The target is a bacterial SRPBCC family protein.

Target sequence: MLAVTSKVKVPGLTGQDVSDFMMSCTDEQYRQWWPGTHLRLHVLNGATGGEGDVMVMDEFVGRRRLRLRGVVEAFEPGRRIVWRFHKIVPLPARLSLVFSPTQDGVCVQHTVTAGWPGIGRVLDPLLRLYFTAEFTADLDDHVRIELPLLRNYLRDRPKPETHD

Starting nanobody, numbered sequentially along the chain: QVQLQESGGGLVQAGGSLRLSCAASAAVLGMGYTGWYRQAPGKERAAAAAATGRGDTNAADSVKGRFTISRDNAKNTVYLQMNSLKPEDTAVYYCAAVLDRLSPNLYWGQGTQVTVSS

This is the structural model for those sequences.
Amino acid sequence: MLAVTSKVKVPGLTGQDVSDFMMSCTDEQYRQWWPGTHLRLHVLNGATGGEGDVMVMDEFVGRRRLRLRGVVEAFEPGRRIVWRFHKIVPLPARLSLVFSPTQDGVCVQHTVTAGWPGIGRVLDPLLRLYFTAEFTADLDDHVRIELPLLRNYLRDRPKPETHD
Amino acid sequence: QVQLQESGGGLVQAGGSLRLSCAASAAVLGMGYTGWYRQAPGKERAAAAAATGRGDTNAADSVKGRFTISRDNAKNTVYLQMNSLKPEDTAVYYCAAVLDRLSPNLYWGQGTQVTVSS
């Protein structure tokens, strides 16, 4: 089993801010978060409170367009989200976001895992044909760019007008 | 301490062109994201065009085909070429970048005014 992990500190946001947005945004909001790179992020079937929901995730990571369907395998609002992907990679893959409070914001741990535990690890060399050094660097760059852009989007959005 | 400084703004007639420049005061590590934002009177700042470190670019629908972002790494400078300008393009234009890979943050320039007269 292979894992690619990035940790990024984001001042001015909480884990709740991030998890609420990701579980409730529209495709238009997702594109406004990172125009041209983010394409679609939405729940495909009716909301059940997070866990068991099927989500569409469609974006560029480096030069690769990743068109994914993921089941929310675990959801702890403000603390943790795990997606399990199917039918898109040759081996099982997961995305995990773990949120840890910092003095001025949140630390986001973004982990992609792929492959099988135990004897299935004999297939790990095949996974490295997909998880090249370039792709793993692109994943890390992607996270390090998208999280400051999320802070900008969530803190710089127009506030509702105040009327007398 | 990294600073971004915009230049090249001014008054131009509709249909005209301008090229904005954004100079960085220090070498940009990776230059993974650079973008131009604009803030029109009475509106919030919004992205106009952006480039990633791998050369992919995008633009807002309202300026697609008219605005082009580019950069010259030797000069640590990012450009916005604005063609076929319209009065609704009038705004303060800001350069932004994600500069530090170890402690990533979005850094801003001071802004340059672009005014497009009809």
């Amino acid at each position: 089993m292979l894992a690619v992990t990035s940790k990024v500190k984001v001042p001015g946001l909480t884990g709740q801010d991030v998890s609420d947005f990701m579980m409730s945004c529209t495709d238009e909001q997702y594109r406004q978060w990172w125009p041209g790179t983010h394409l679609r992020l939405h729940v495909l079937n009716g909301a059940t409170g997070g866990e068991g929901d099927v989500m569409v995730m469609d974006e560029f990571v480096g030069r690769r367009r990743l068109r994914l369907r993921g089941v929310v395998e675990a959801f702890e609002p403000g603390r943790r989200i795990v997606w399990r992907f199917h039918k898109i990679v040759p081996l099982p893959a997961r995305l995990s976001l773990v949120f840890s409070p910092t003095q001025d914001g949140v630390c986001v741990q973004h982990t992609v895992t792929a492959g099988w535990p135990g004897i299935g690890r004999v297939l790990d060399p095949l996974l490295r044909l997909y998880f090249t050094a370039e792709f793993t660097a692109d994943l890390d760059d992607h996270v390090r760019i998208e999280l400051p852009l999320l802070r900008n989007y969530l803190r710089d959005r127009p506030k509702p007008e105040t009327h007398d | 301490q990294v600073q971004l400084q915009e230049s090249g703004g001014g008054l131009v007639q509709a249909g005209g062109s301008l090229r904005l420049s954004c100079a960085a005061s220090a070498a940009v590590l990776g230059m993974g994201y650079t973008g131009w934002y604009r803030q029109a009177p009475g509106k919030e700042r919004a992205a106009a065009a952006a480039a990633t470190g791998r050369g992919d670019t995008n633009a807002a629908d309202s300026v697609k085909g008219r605005f082009t972002i580019s950069r010259d790494n030797a000069k640590n400078t990012v450009y916005l070429q604005m063609n076929s300008l319209k009065p609704e393009d009038t705004a303060v234009y800001y350069c932004a970048a994600v500069l530090d890979r170890l402690s990533p943050n979005l850094y801003w320039g001071q802004g340059t005014q672009v005014t497009v007269s009809s």

Every structure and binding effect described here is predicted by computation rather than measured.

## Design 1

Q: In the computational model, do the nanobody mutations Y33L and L102W together tighten or loosen the complex with the target?

A: They loosen it greatly. In the starting design, Y33 in CDR1 rests against the target's helix residues I145 and L149, while L102 in CDR3 has no stable partner. The mutant docks differently, with L33 against the target's L91, L126 and L127, and W102 against its R84 and P92. Losing the aromatic ring may weaken the original site, or the new tryptophan may favor another, but the pair cannot be separated here. The starting design remains the current lead.

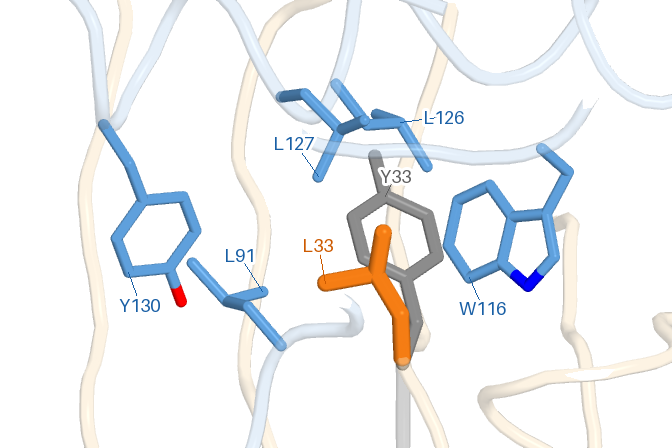
Y33L near the target's L91, L126 and L127, with the old binder laid onto the new pose, the old side chain gray, the new one orange and target residues blue. Dashes in these pictures mark polar contacts in a single prediction; the discussion ignores those that don't recur across predictions.

## Design 2

Q: If Y33G were made, would you expect a stronger or weaker binder?

A: Much weaker, by prediction. Glycine removes the whole side chain that covers the target's I145 and L149, and the model no longer places the nanobody with confidence. Burying these hydrophobic residues under a ring probably helps anchor the complex, although glycine may also make CDR1 more flexible. The mutation is dropped.

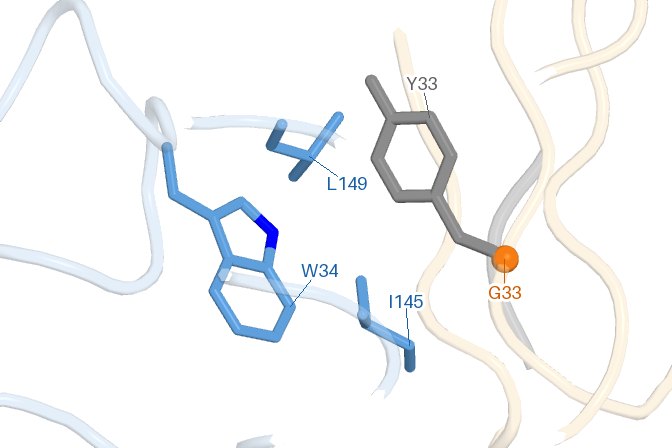
Y33G laid onto the earlier pose, with the target's W34, I145 and L149.

## Design 3

Q: True or false: N105L is predicted to boost the nanobody's affinity for the target.

A: False; predicted affinity goes down. N105 in CDR3 only grazes the target's P148, whereas leucine settles against the target's P11. The new hydrophobic contact does not explain the decline, though the polar asparagine may simply suit this lightly engaged position better. The current lead keeps N105.

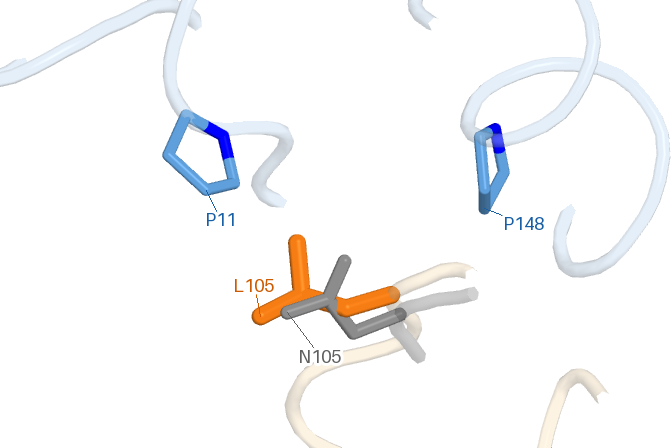
N105L with the target's P11 and P148.

## Design 4

Q: Does N58W disrupt the nanobody's modelled association with the target?

A: No, association is predicted to improve. N58 in CDR2 meets only G36 of a target loop, while tryptophan covers both P35 and G36. A broad, flat ring is a plausible match for a proline and the exposed backbone of a glycine.

Other contacts shift too. The nanobody's R54 moves against the target's G62 and R63 and lies less closely against D138, and its V98 reaches the target's I145. Its R101 loses salt bridges to the target's D140 and D141. The N58W design becomes the current lead.

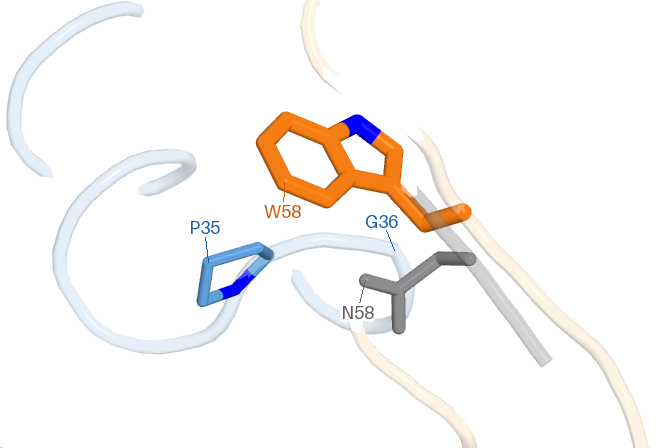
N58W with the target's P35 and G36.

## Design 5

Q: How does R101Y look for predicted binding?

A: Very poor; modelled binding deteriorates sharply. R101 in CDR3 has no persistent target contact in the current lead, yet with tyrosine there the docking becomes uncertain. The contacts do not account for this. Since the arginine reached the target's D140 and D141 in the starting design, its positive charge may still help near that acidic patch. R101 stays.

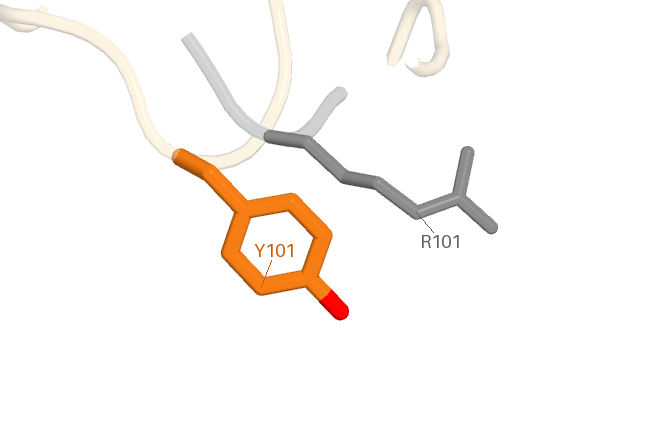
R101Y, with no target residue close enough to be drawn.

## Design 6

Q: Predict the direction in which Y33S and A50W together shift affinity for the target.

A: Downward; affinity likely drops a long way. In the current lead, Y33 contacts the target's W34, I145 and L149, but serine only brushes W34. In CDR2, tryptophan turns A50's faint touch on the target's P35 into a full contact. The nanobody's R45 and A47 also gain backbone hydrogen bonds to the target's R157 and Q32, respectively, and its V98 reaches L149, while its R54 leaves R63.

These gains do not rescue the design. Losing the ring at 33 is a likely cause, given Y33G, but a bulky W50 could contribute as well. Neither mutation is kept.

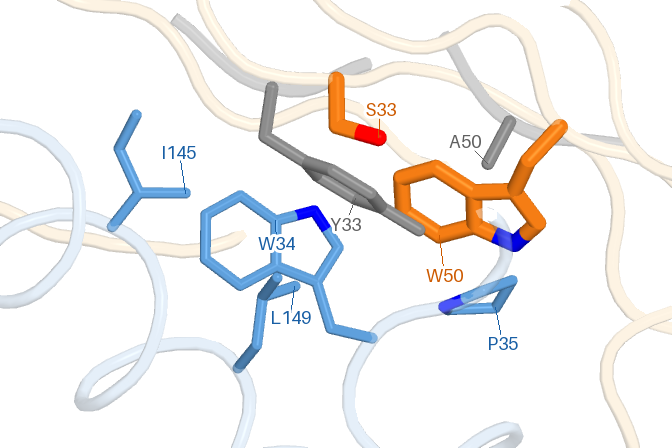
Y33S and A50W with the target's W34, P35, I145 and L149.

## Design 7

Q: In the computational model, does R54M tighten or loosen the complex?

A: Neither; the modelled complex holds about as well as before. R54 in CDR2 forms salt bridges with the target's E134 and D138, but also lies against G62 and the positively charged R63. Methionine keeps only a glancing contact with R63. Relief from charge repulsion may offset the lost salt bridges, or those bridges may be worth little in water. With no clear gain, the current lead retains R54.

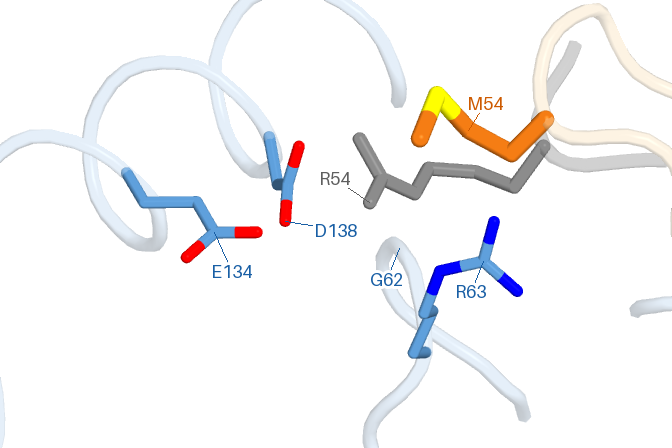
R54M with the target's G62, R63, E134 and D138.

## Design 8

Q: If R101Y and L102D were made together, would you expect a stronger or weaker binder?

A: Far weaker, according to the model. Neither CDR3 residue holds a lasting target contact in the current lead, and the double mutant has no reliable docking. Removing a positive charge and adding a negative one could be unfavorable near the target's D140 and D141. However, R101Y alone already does badly, so the effect of L102D is unknown. Both are discarded.

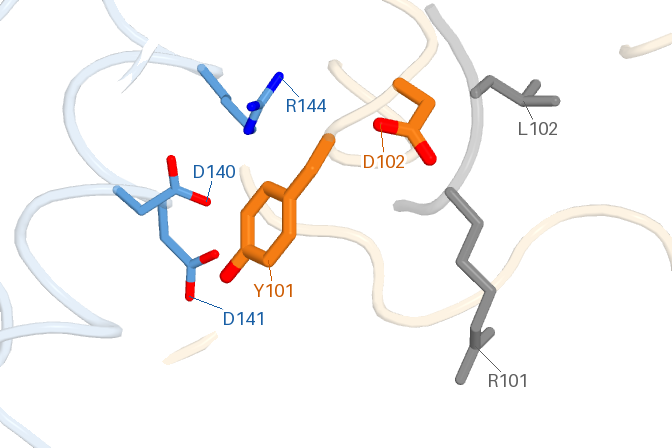
R101Y and L102D laid onto the earlier pose, with the target's D140, D141 and R144.

## Design 9

Q: True or false: W58Y is predicted to boost affinity for the target.

A: False; predicted affinity falls steeply. Tyrosine touches the same target residues as tryptophan, P35 and G36, so the contacts alone do not explain the loss. Tryptophan outperforms both asparagine and tyrosine here, which suggests that its larger double ring covers this loop especially well. W58 stays.

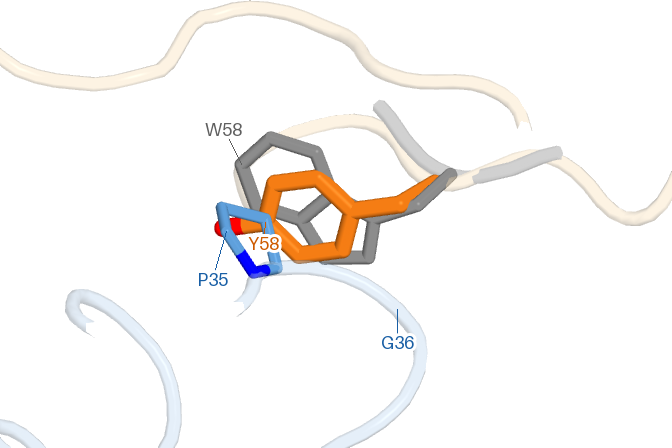
W58Y with the target's P35 and G36.

## Design 10

Q: Do A50V and V98T together disrupt the modelled association with the target?

A: Yes, the predicted association is severely disrupted. In the current lead, A50 just reaches the target's P35, and V98 in CDR3 sits against the target's I145. The mutant cannot be placed with confidence. Valine may crowd position 50, and threonine puts a hydroxyl where a methyl group suited a hydrophobic neighbor. Either or both could be responsible, and neither is carried forward.

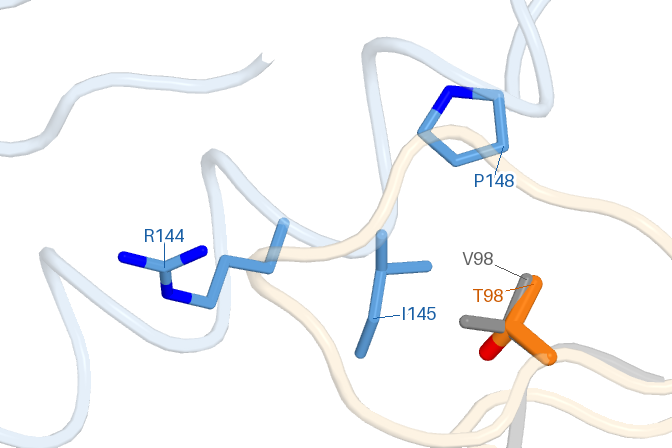
V98T laid onto the earlier pose, with the target's R144, I145 and P148.

## Design 11

Q: How does Y33I look for predicted binding?

A: Very poor; computed binding is much worse. Y33 spans the target's W34, I145 and L149, and with isoleucine the model finds no dependable arrangement. Hydrophobicity alone is apparently not enough, perhaps because a shorter, branched side chain cannot bridge the target's loop and helix as a flat ring does. The current lead is unchanged.

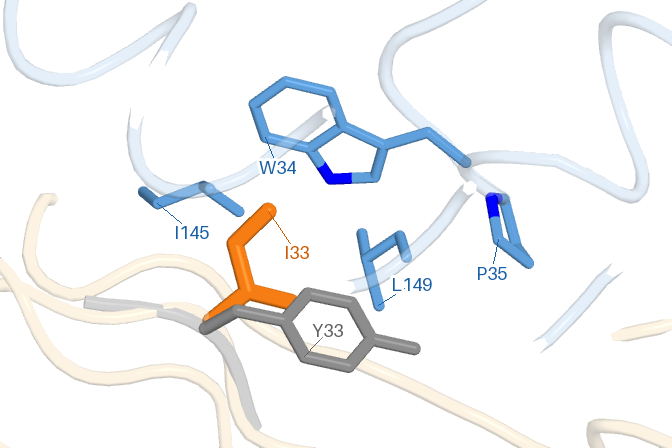
Y33I laid onto the earlier pose, with the target's W34, P35, I145 and L149.

## Design 12

Q: Predict the direction in which G32L shifts affinity for the target.

A: Upward; affinity likely rises. G32 in CDR1 scarcely reaches the target's I145, whereas leucine nestles against it, probably burying more of this hydrophobic helix face. Meanwhile, the nanobody's Y33 loses contact with the target's W34. Its R54 gains a salt bridge to the target's D141, leaves G62 and no longer holds its charge close to R63, which may also help. G32L joins N58W in the current lead.

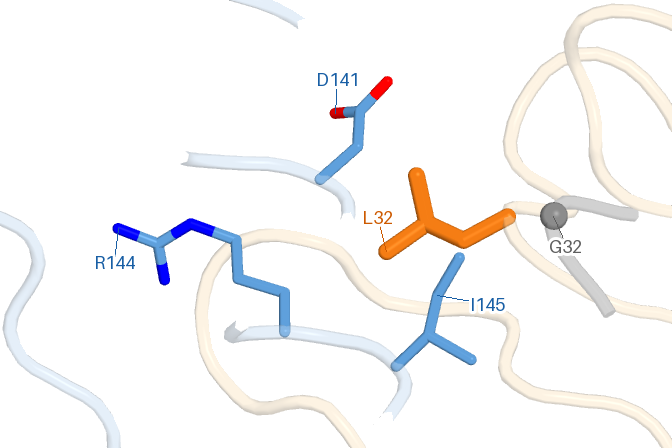
G32L with the target's D141, R144 and I145.

## Design 13

Q: In the computational model, do Y33F and D56P together tighten or loosen the complex?

A: They tighten it. Phenylalanine keeps tyrosine's contacts with the target's I145 and L149 and regains W34. In CDR2, proline trades D56's salt bridge with the target's R63 for a nonpolar contact with F60. The framework engages more as well: Q39 hydrogen-bonds to the backbone of the target's K159, E44 meets P160, and A47 meets P35. The nanobody's R54 loses its bridge to D141.

A ring without a hydroxyl may fit the hydrophobic patch better, and proline may stiffen CDR2, but neither mutation is tested alone. Both enter the current lead.

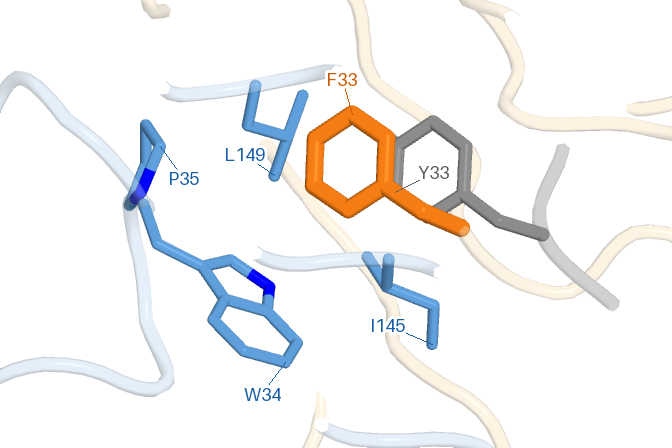
Y33F with the target's W34, P35, I145 and L149.

## Design 14

Q: If F33L were made, would you expect a stronger or weaker binder?

A: Weaker, by prediction. Leucine still touches the target's W34, I145 and L149, but the framework residues Q39, E44 and R45 lose their contacts with the target's K159, P160 and P158, respectively. The smaller side chain may seat the nanobody slightly differently, in keeping with the preference for a ring at this position. F33 stays.

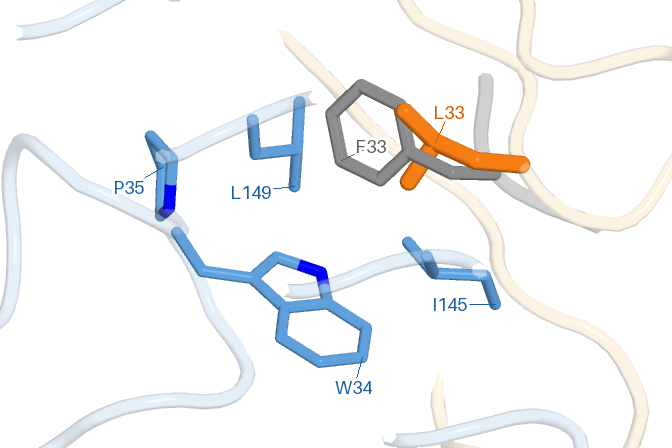
F33L with the target's W34, P35, I145 and L149.

## Design 15

Q: True or false: L106Y is predicted to boost affinity for the target.

A: False; predicted affinity declines. L106 in CDR3 lies against the target's L149 and N152. Tyrosine keeps both and adds P148, and the nanobody's W108 gains a hydrogen bond to N152. However, the framework's Q39 and E44 lose their hold on the target's K159 and P160. The bulkier ring may nudge the nanobody away from that loop, costing more than it adds. The current lead keeps L106.

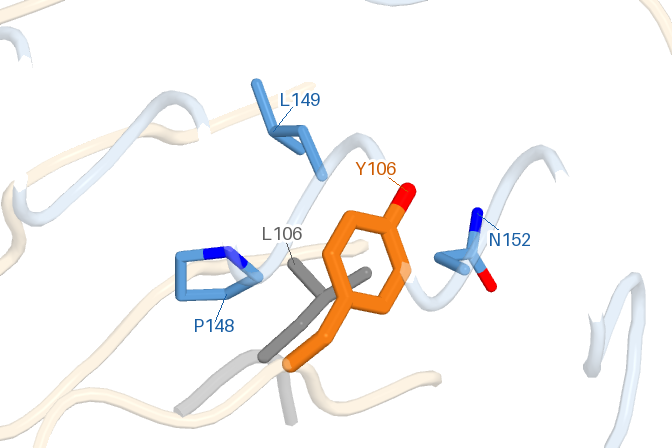
L106Y with the target's P148, L149 and N152.

## What the target wants

The best design carries G32L, Y33F, D56P and N58W. It has a confidently modelled interface and is predicted to bind far better than the starting nanobody.

Final sequence: QVQLQESGGGLVQAGGSLRLSCAASAAVLGMLFTGWYRQAPGKERAAAAAATGRGPTWAADSVKGRFTISRDNAKNTVYLQMNSLKPEDTAVYYCAAVLDRLSPNLYWGQGTQVTVSS

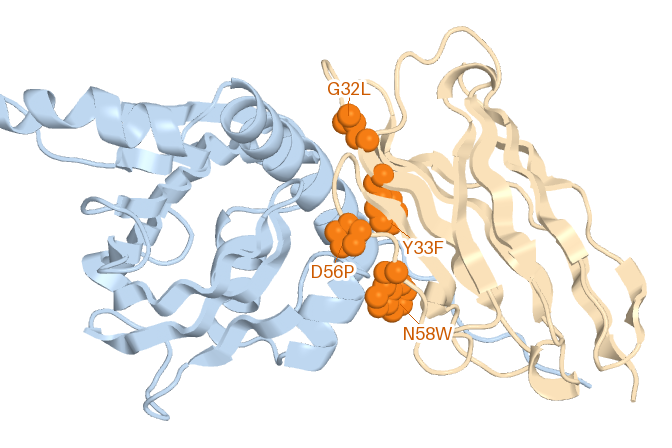
The whole final complex, with the target pale blue, the binder pale orange and the side chains that differ from the start as orange spheres.

The predictions favor hydrophobic coverage of the target's helix around I145, P148 and L149. The nanobody supplies it with leucine at 32, an aromatic ring at 33 that also reaches the target's W34, and V98, P104 and L106 in CDR3. Over the target's P35 and G36, they favor tryptophan at 58. Proline at 56, against the target's F60, is supported only in combination with F33.

Among charged positions, the predictions favor keeping R101, which forms a salt bridge with the target's D141 in the final model, whereas position 54 tolerates methionine. Framework contacts with the target's R157 to P160 also appear worth preserving.

The models argue against small or aliphatic side chains at 33, tyrosine at 58, 101 or 106, and leucine at 105. Larger residues at 50 and threonine at 98 are suspect, though they appear only in paired mutations. An added contact is not enough by itself, especially when it comes with losses elsewhere in the interface.